# Side-chain preferences of a minibinder against a cotton methyltransferase

An isoleucine on a helix, set among leucines, marks the site studied here on the hexaprenyldihydroxybenzoate methyltransferase, mitochondrial-like protein of Gossypium. The binder was a three-helix design of 63 residues. All structures and binding outcomes were computed predictions, not measurements.

Target sequence: MYGAEEFRAIVNDDAERAEFWLENTIRVFDEMSLTPDECIKCIVSLLRATAYNWWKTLIFVVPREIITWDFFQAEFRKKYISQRFIYQKRKEFLELKQGRMSITEYELEFVRLSQYARECVSTETTMCKCFIEGLNEDIKLLVGILDINEFVVLVERACKADELNKEKEKADSGARDERKRSMSKFSQPSMN

Starting binder: MTLRKMRNARDQVRYLAERGLLTAEQKKVFIEAFQDIIAEHPRPRYRGIRDAAREAIAILRAN

Computed backbone of the complex, before any changes:
Amino acid sequence: MYGAEEFRAIVNDDAERAEFWLENTIRVFDEMSLTPDECIKCIVSLLRATAYNWWKTLIFVVPREIITWDFFQAEFRKKYISQRFIYQKRKEFLELKQGRMSITEYELEFVRLSQYARECVSTETTMCKCFIEGLNEDIKLLVGILDINEFVVLVERACKADELNKEKEKADSGARDERKRSMSKFSQPSMN
Amino acid sequence: MTLRKMRNARDQVRYLAERGLLTAEQKKVFIEAFQDIIAEHPRPRYRGIRDAAREAIAILRAN
């Protein structure tokens, strides 16, 4: 289509792809020296499936005089590109680790990011499992054995374990590597 | 905390402690956690939980 590609909204969580498509299409239209009126007609002809239905529904409810090339660009960014922020925050949540954070700092970040991954915190049990998965291995061993399903209790036990570890920790890199290896071995329960 | 969960925790602690897989520091943290569980379950209906926690503590102290 004149060097421009069709757009399908099949993957709603791929705002980066939508942004690349829009910017590439704008560049092609600039190379073709299209007027704004020509740009809106051409870009609408590239929309497929749910993206076309989205646009058709939108323009049905707005006055014709505001349906400009600038309007299309703004509404497309609202619809398909601002989702990138939510997707990135969800990815940050799923990859969140305690690392060098205190348990209190980790809890704060976990709760803040959890709003972008509601399926992961849909029950208190699921929330606890997600929180445990991001803990440092020495803490994870201690709280994981207790199988805690109450988030407040889980955080309290993790804080206490972290405080005790810090009191005894002096030169921590070597000891932490050995402790991490032991906890990895423990993750295979031999229950009766 | 249920009785089943506390018994599973005891059994995992026994497995690790008997194989020398826990440091002294880890044992102390576990003992303190089980003592807190005992304190948090004072009612007669929780005797099973308290007994399992006391057993886990005994295992940790013996190994």

At the start, binder A9, Q12 and F30 surrounded that isoleucine, target I145, while binder helix 2 also reached target R157, K160, L164 and K168. Each round mutated the baseline, meaning the best binder so far.

## 1. L21→Y and F30→Y

Loop residue L21 had no lasting target contact, and F30 in helix 2 lay against target L142 and I145. Taken alone, the double variant was predicted to bind less tightly than the baseline and was set aside. It could not be placed reliably on the target. A hydroxyl at position 30 may suit that nonpolar patch poorly, but neither mutation was isolated.

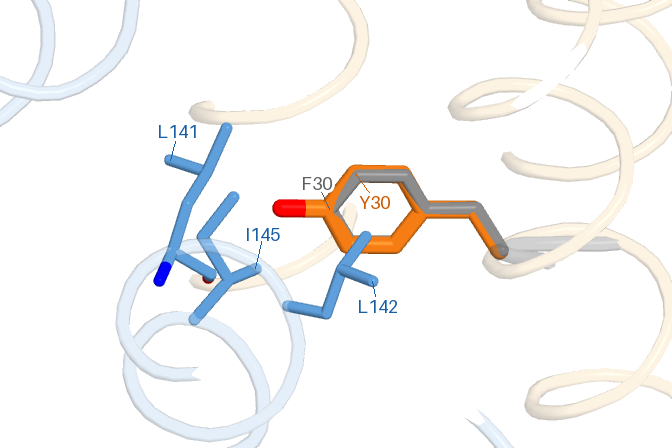
F30→Y on the earlier pose, with the old side chain gray, the new one orange and target L141, L142 and I145 blue. Throughout, dashed lines are the polar contacts of just the one model drawn; the text follows the consensus of the predictions, so the two can differ.

## 2. A33→D

A33 in helix 2 grazed target L146 and R157. A33→D made predicted binding little different, so alanine stayed. The aspartate met L146 and formed a salt bridge with R157, but the binder shifted, and its V29 lost target L142 and A161. Gains and losses across the interface probably cancelled.

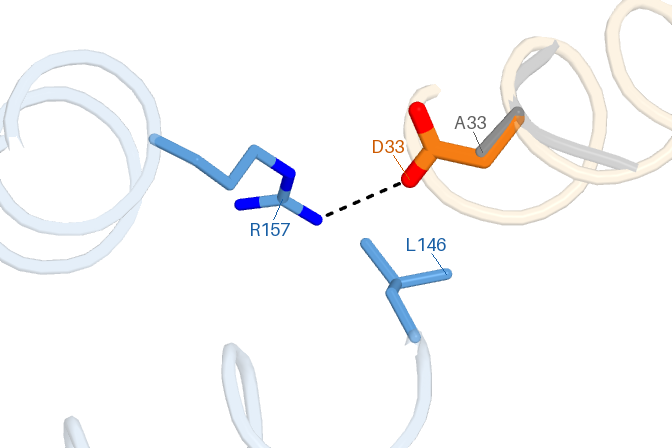
A33→D beside target L146 and R157, with the old binder laid onto the new pose.

## 3. D11→H and F30→I

D11 in helix 1 had no regular partner on the target, while F30 covered target L142 and I145. For this binder, the pair was roughly neutral for computed binding and was not kept. H11 stayed off the interface, and I30 held both contacts in a shifted pose, suggesting that an aliphatic side chain can stand in for the ring.

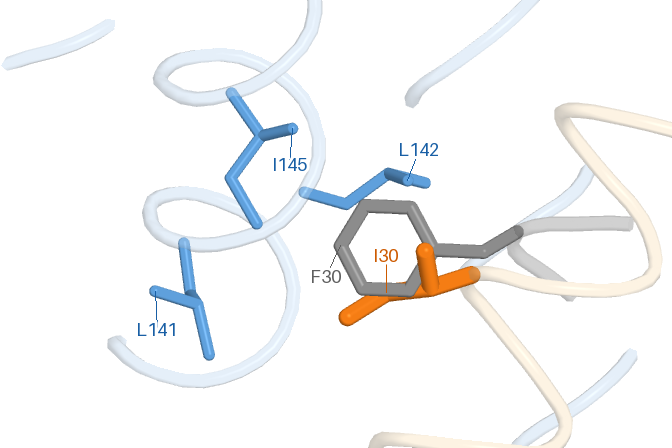
F30→I with target L141, L142 and I145.

## 4. Q26→W

Q26 in helix 2 made only glancing contact with target L141. Placed in the baseline, Q26→W shifted predicted binding unfavorably and was dropped. No dependable pose emerged, so crowding by the large indole is only a possible explanation.

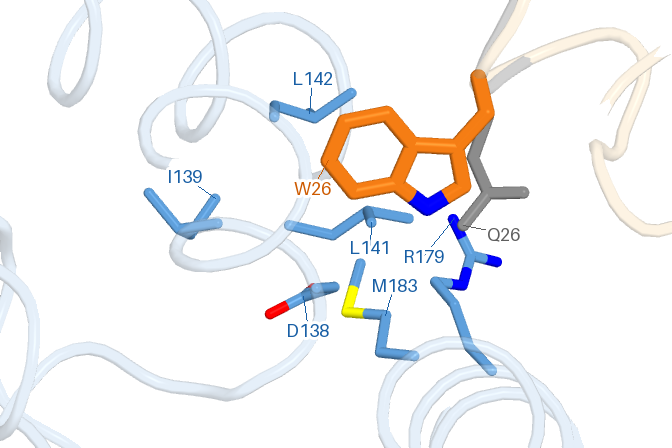
Q26→W on the earlier pose, near target D138, L141 and L142.

## 5. L22→W

L22, in the loop before helix 2, just reached target L141. Benchmarked against the baseline, the L22→W variant ranked lower for predicted binding, and leucine remained. The binder's placement was uncertain, leaving no contacts to explain the result.

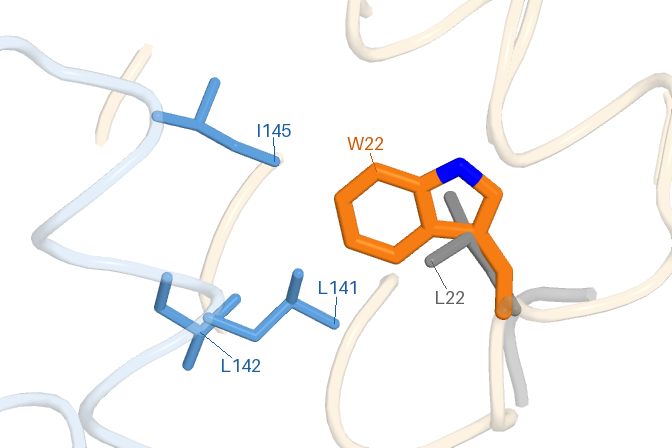
L22→W with target L141, L142 and I145.

## 6. L21→D and F34→M

L21 lay off the interface, and F34 in helix 2 rested on target L146. On its own, this variant was expected to bind about as tightly as the baseline, which was retained. D21 found no partner, and M34 only brushed L146, so close packing there may be dispensable.

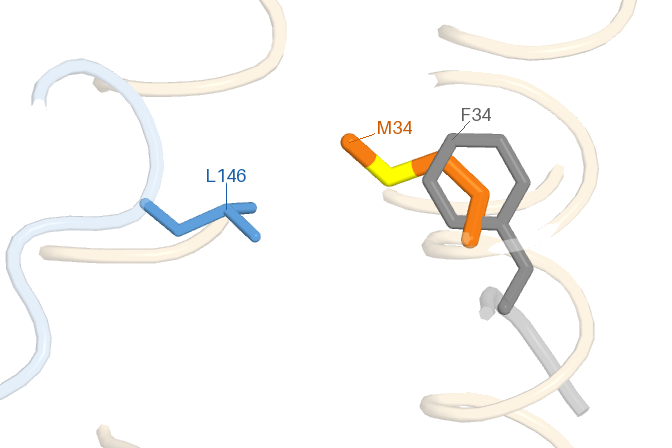
F34→M beside target L146.

## 7. E25→W

E25, early in helix 2, leaned on target K168. E25→W made predicted binding stronger and entered the baseline. The tryptophan spread over target L164, E167, K168 and A171 and hydrogen-bonded to the L164 backbone. Its broad ring, which carries a hydrogen-bond donor, apparently outweighed the loss of a salt bridge between binder D36 and target R157.

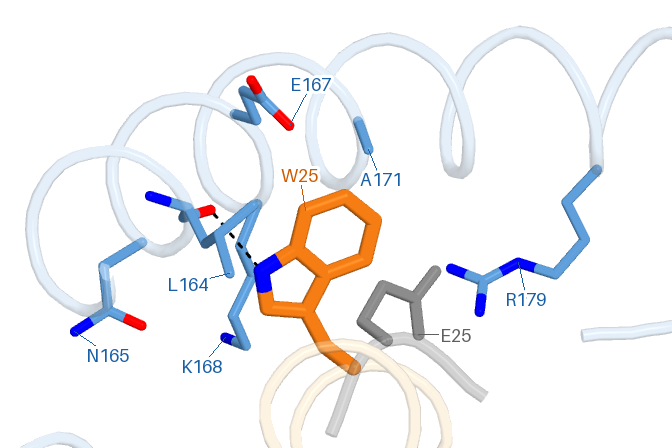
E25→W with target L164, N165, E167, K168 and A171.

## 8. L16→K and K28→Y

L16 in helix 1 skimmed target L141 and I145, and K28 in helix 2 scarcely reached target E167. For this binder, the two mutations greatly helped modelled binding, and both were carried forward. K16 lay against L141 and I145, presumably through its methylene chain, and Y28 settled on target L164. Binder W25 also gained a hydrogen bond to target N165. Fuller coverage of both nonpolar patches is a plausible cause, although the credit cannot be divided.

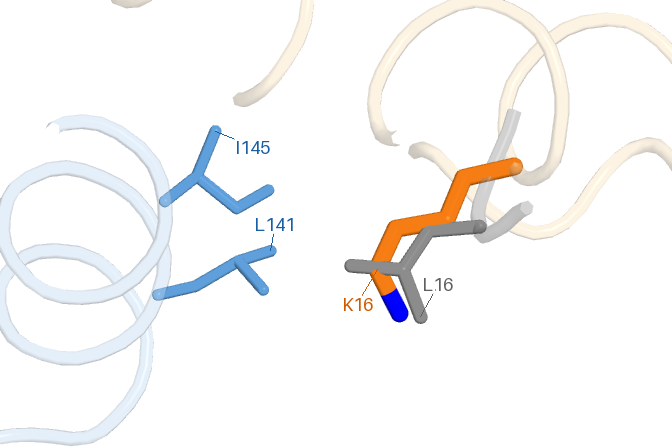
L16→K beside target L141 and I145.

## 9. Q12→V and K16→W

In helix 1, Q12 touched target I145, and K16 touched target L141 and I145. Introduced into the baseline, the mutations shifted predicted binding very unfavorably and were discarded. The complex had no reliable arrangement. Tryptophan may have been too bulky, or the β-branched valine may have weakened the helix.

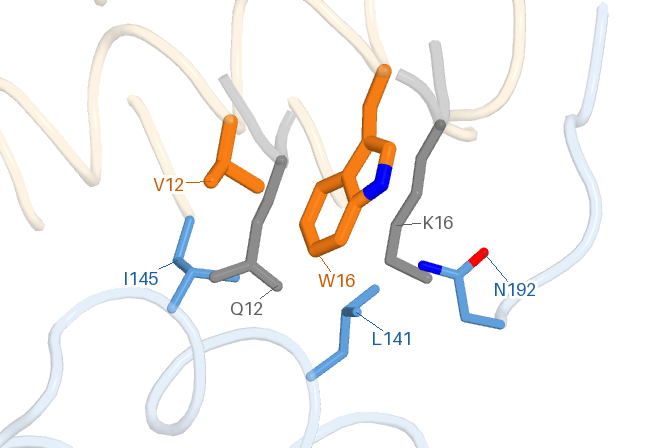
Q12→V and K16→W with target L141, I145 and N192.

## 10. Y28→D and A62→S

Y28 rested on target L164, whereas A62 in helix 3 made no consistent contact. Compared with the baseline, the variant ranked far lower for computed binding and was not adopted. D28 formed a salt bridge with target K168, but neither it nor binder W25 covered L164, and binder Q26 lost a hydrogen bond to target D138. Since S62 remained off the interface, lost packing around position 28 is the likelier cause, though it was not tested separately.

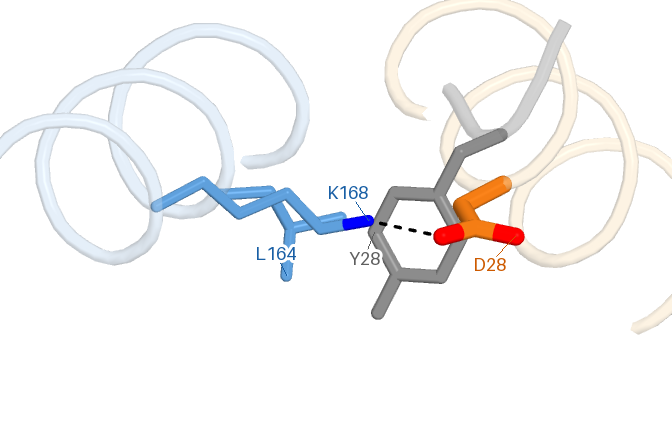
Y28→D with target L164 and K168.

## 11. W25→E

W25 lay across target L164, N165 and K168 and hydrogen-bonded to N165. Taken alone, the return to glutamate was predicted to loosen binding, so tryptophan stayed. E25 kept only the K168 contact and sat near the like charge of target D172. Reduced packing and repulsion probably both contributed, in agreement with round 7.

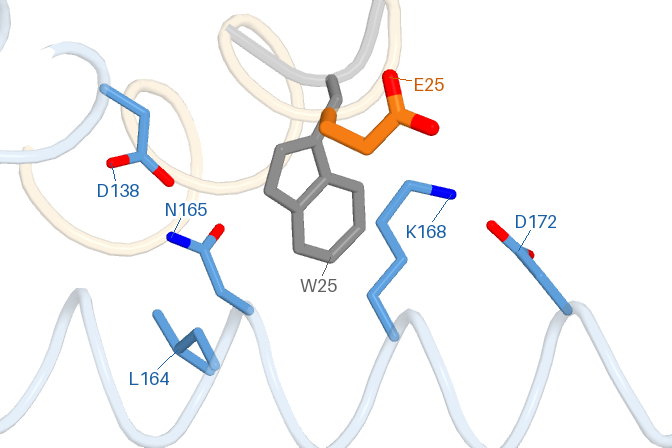
W25→E with target L164, N165, K168 and D172.

## 12. M1→L

M1, at the binder's N terminus, made marginal contact with target L146. M1→L made predicted binding much weaker, and methionine was kept. L1 had no persistent contact, and binder K5 no longer packed against target D147. These small changes do not account for so large an effect.

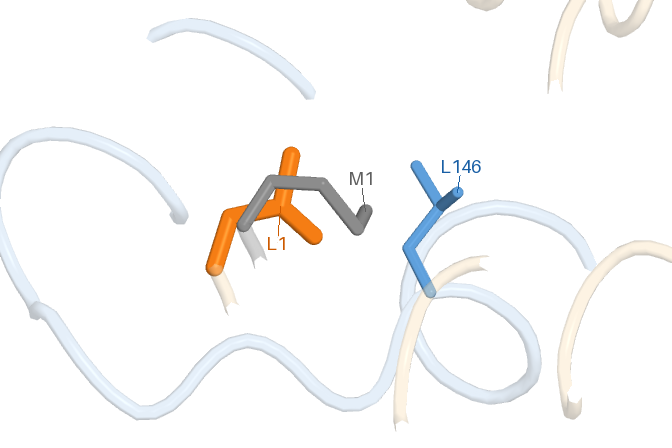
M1→L near target L146.

## 13. V29→L

V29 in helix 2 sat against target A161 and L164. For this binder, V29→L helped predicted binding substantially and joined the baseline. Leucine preserved both contacts and extended to target D138. Its extra carbon probably filled the space better, and leucine also favors a helix more than valine does.

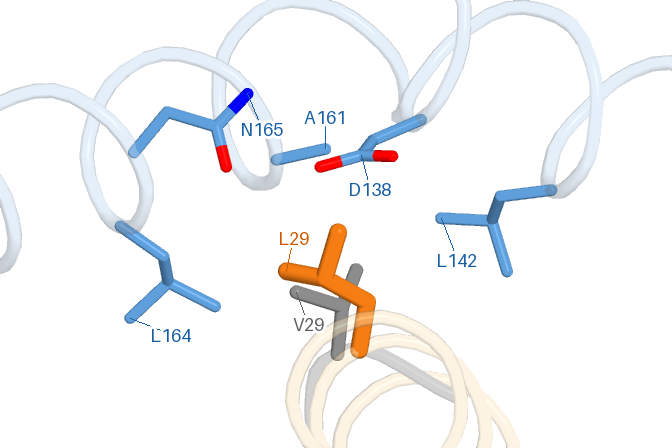
V29→L among target D138, L142, A161, L164 and N165.

## 14. L29→H and I37→V

L29 contacted target D138, A161 and L164, and I37, farther along helix 2, lay on target R157. Set against the baseline, the variant ranked far lower for modelled binding and was rejected. In a shifted pose, H29 met target L142, A161 and L164, while V37 lost touch with the target. Binder D36 replaced E40 in pairing with R157, and binder Q26 lost its hydrogen bond to D138. A polar ring in a largely nonpolar space, the shorter residue at 37, or both could be responsible.

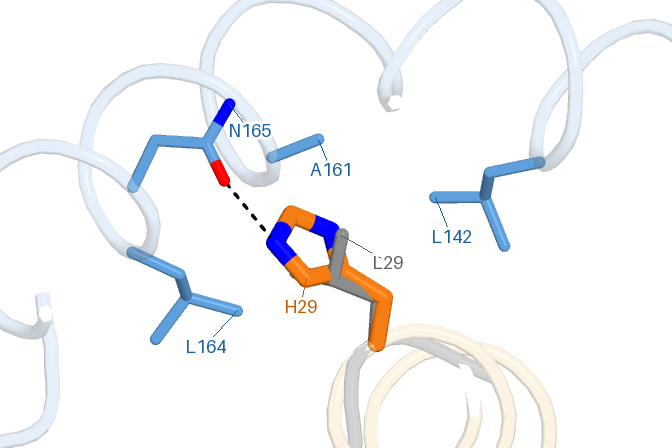
L29→H with target L142, A161, L164 and N165, the old binder laid onto the new pose.

## 15. K5→R and F30→R

K5 in helix 1 lay against target D147 and hydrogen-bonded to its backbone, while F30 covered target L141, L142 and I145. Placed in the baseline, the two arginines shifted predicted binding sharply for the worse and were not kept. No trustworthy pose was obtained. Burying a charge at position 30 seems the more probable cause, but K5→R cannot be excluded.

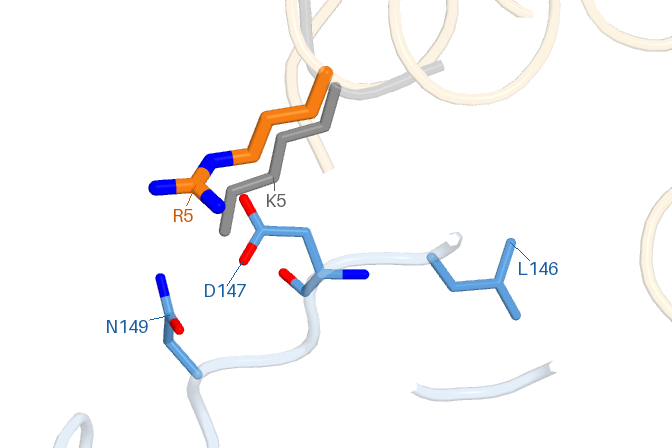
K5→R on the earlier pose, near target L146, D147 and N149.

## The best design and what the target favors

The best design was the baseline from round 13, carrying L16→K, E25→W, K28→Y and V29→L. It ranked far above the start for predicted binding, with a confidently modelled interface.

Final binder: MTLRKMRNARDQVRYKAERGLLTAWQKYLFIEAFQDIIAEHPRPRYRGIRDAAREAIAILRAN

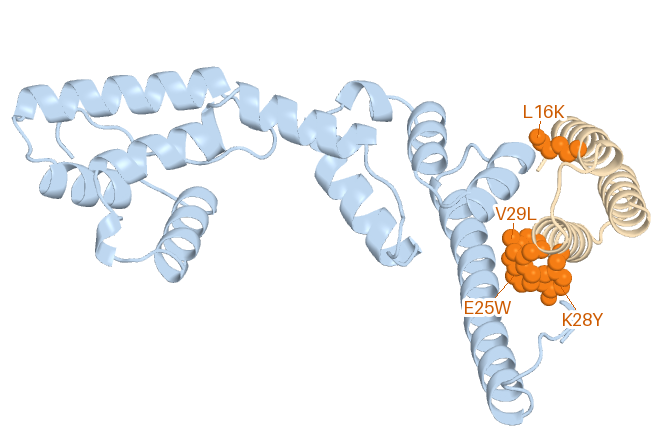
The final complex, with the target pale blue, the binder pale orange and the side chains that differ from the start as orange spheres.

The predictions favored covering two nonpolar patches. Around target A161 and L164, they preferred tryptophan at binder position 25, which also hydrogen-bonded to target N165, and leucine at 29, each supported by a single mutation. Tyrosine at 28 added to this cover, although its benefit was seen only together with lysine at 16. Over target L141, L142 and I145, they favored a hydrophobic residue at binder position 30, either phenylalanine or isoleucine, with A9, Q12, A33 and the long chain of K16 around it in the final model.

Polar contacts bordered these patches: binder K5 and Q26 hydrogen-bonded to target D147 and D138, and binder D36 and E40 paired with target K160 and R157. New salt bridges that came with lost packing brought no predicted gain.

The predictions argued against tryptophan at binder positions 22 and 26, glutamate at 25 and leucine at 1. Less certainly, because the mutations came in pairs, they also disfavored aspartate at 28, histidine at 29, tyrosine or arginine at 30, and valine at 12 combined with tryptophan at 16.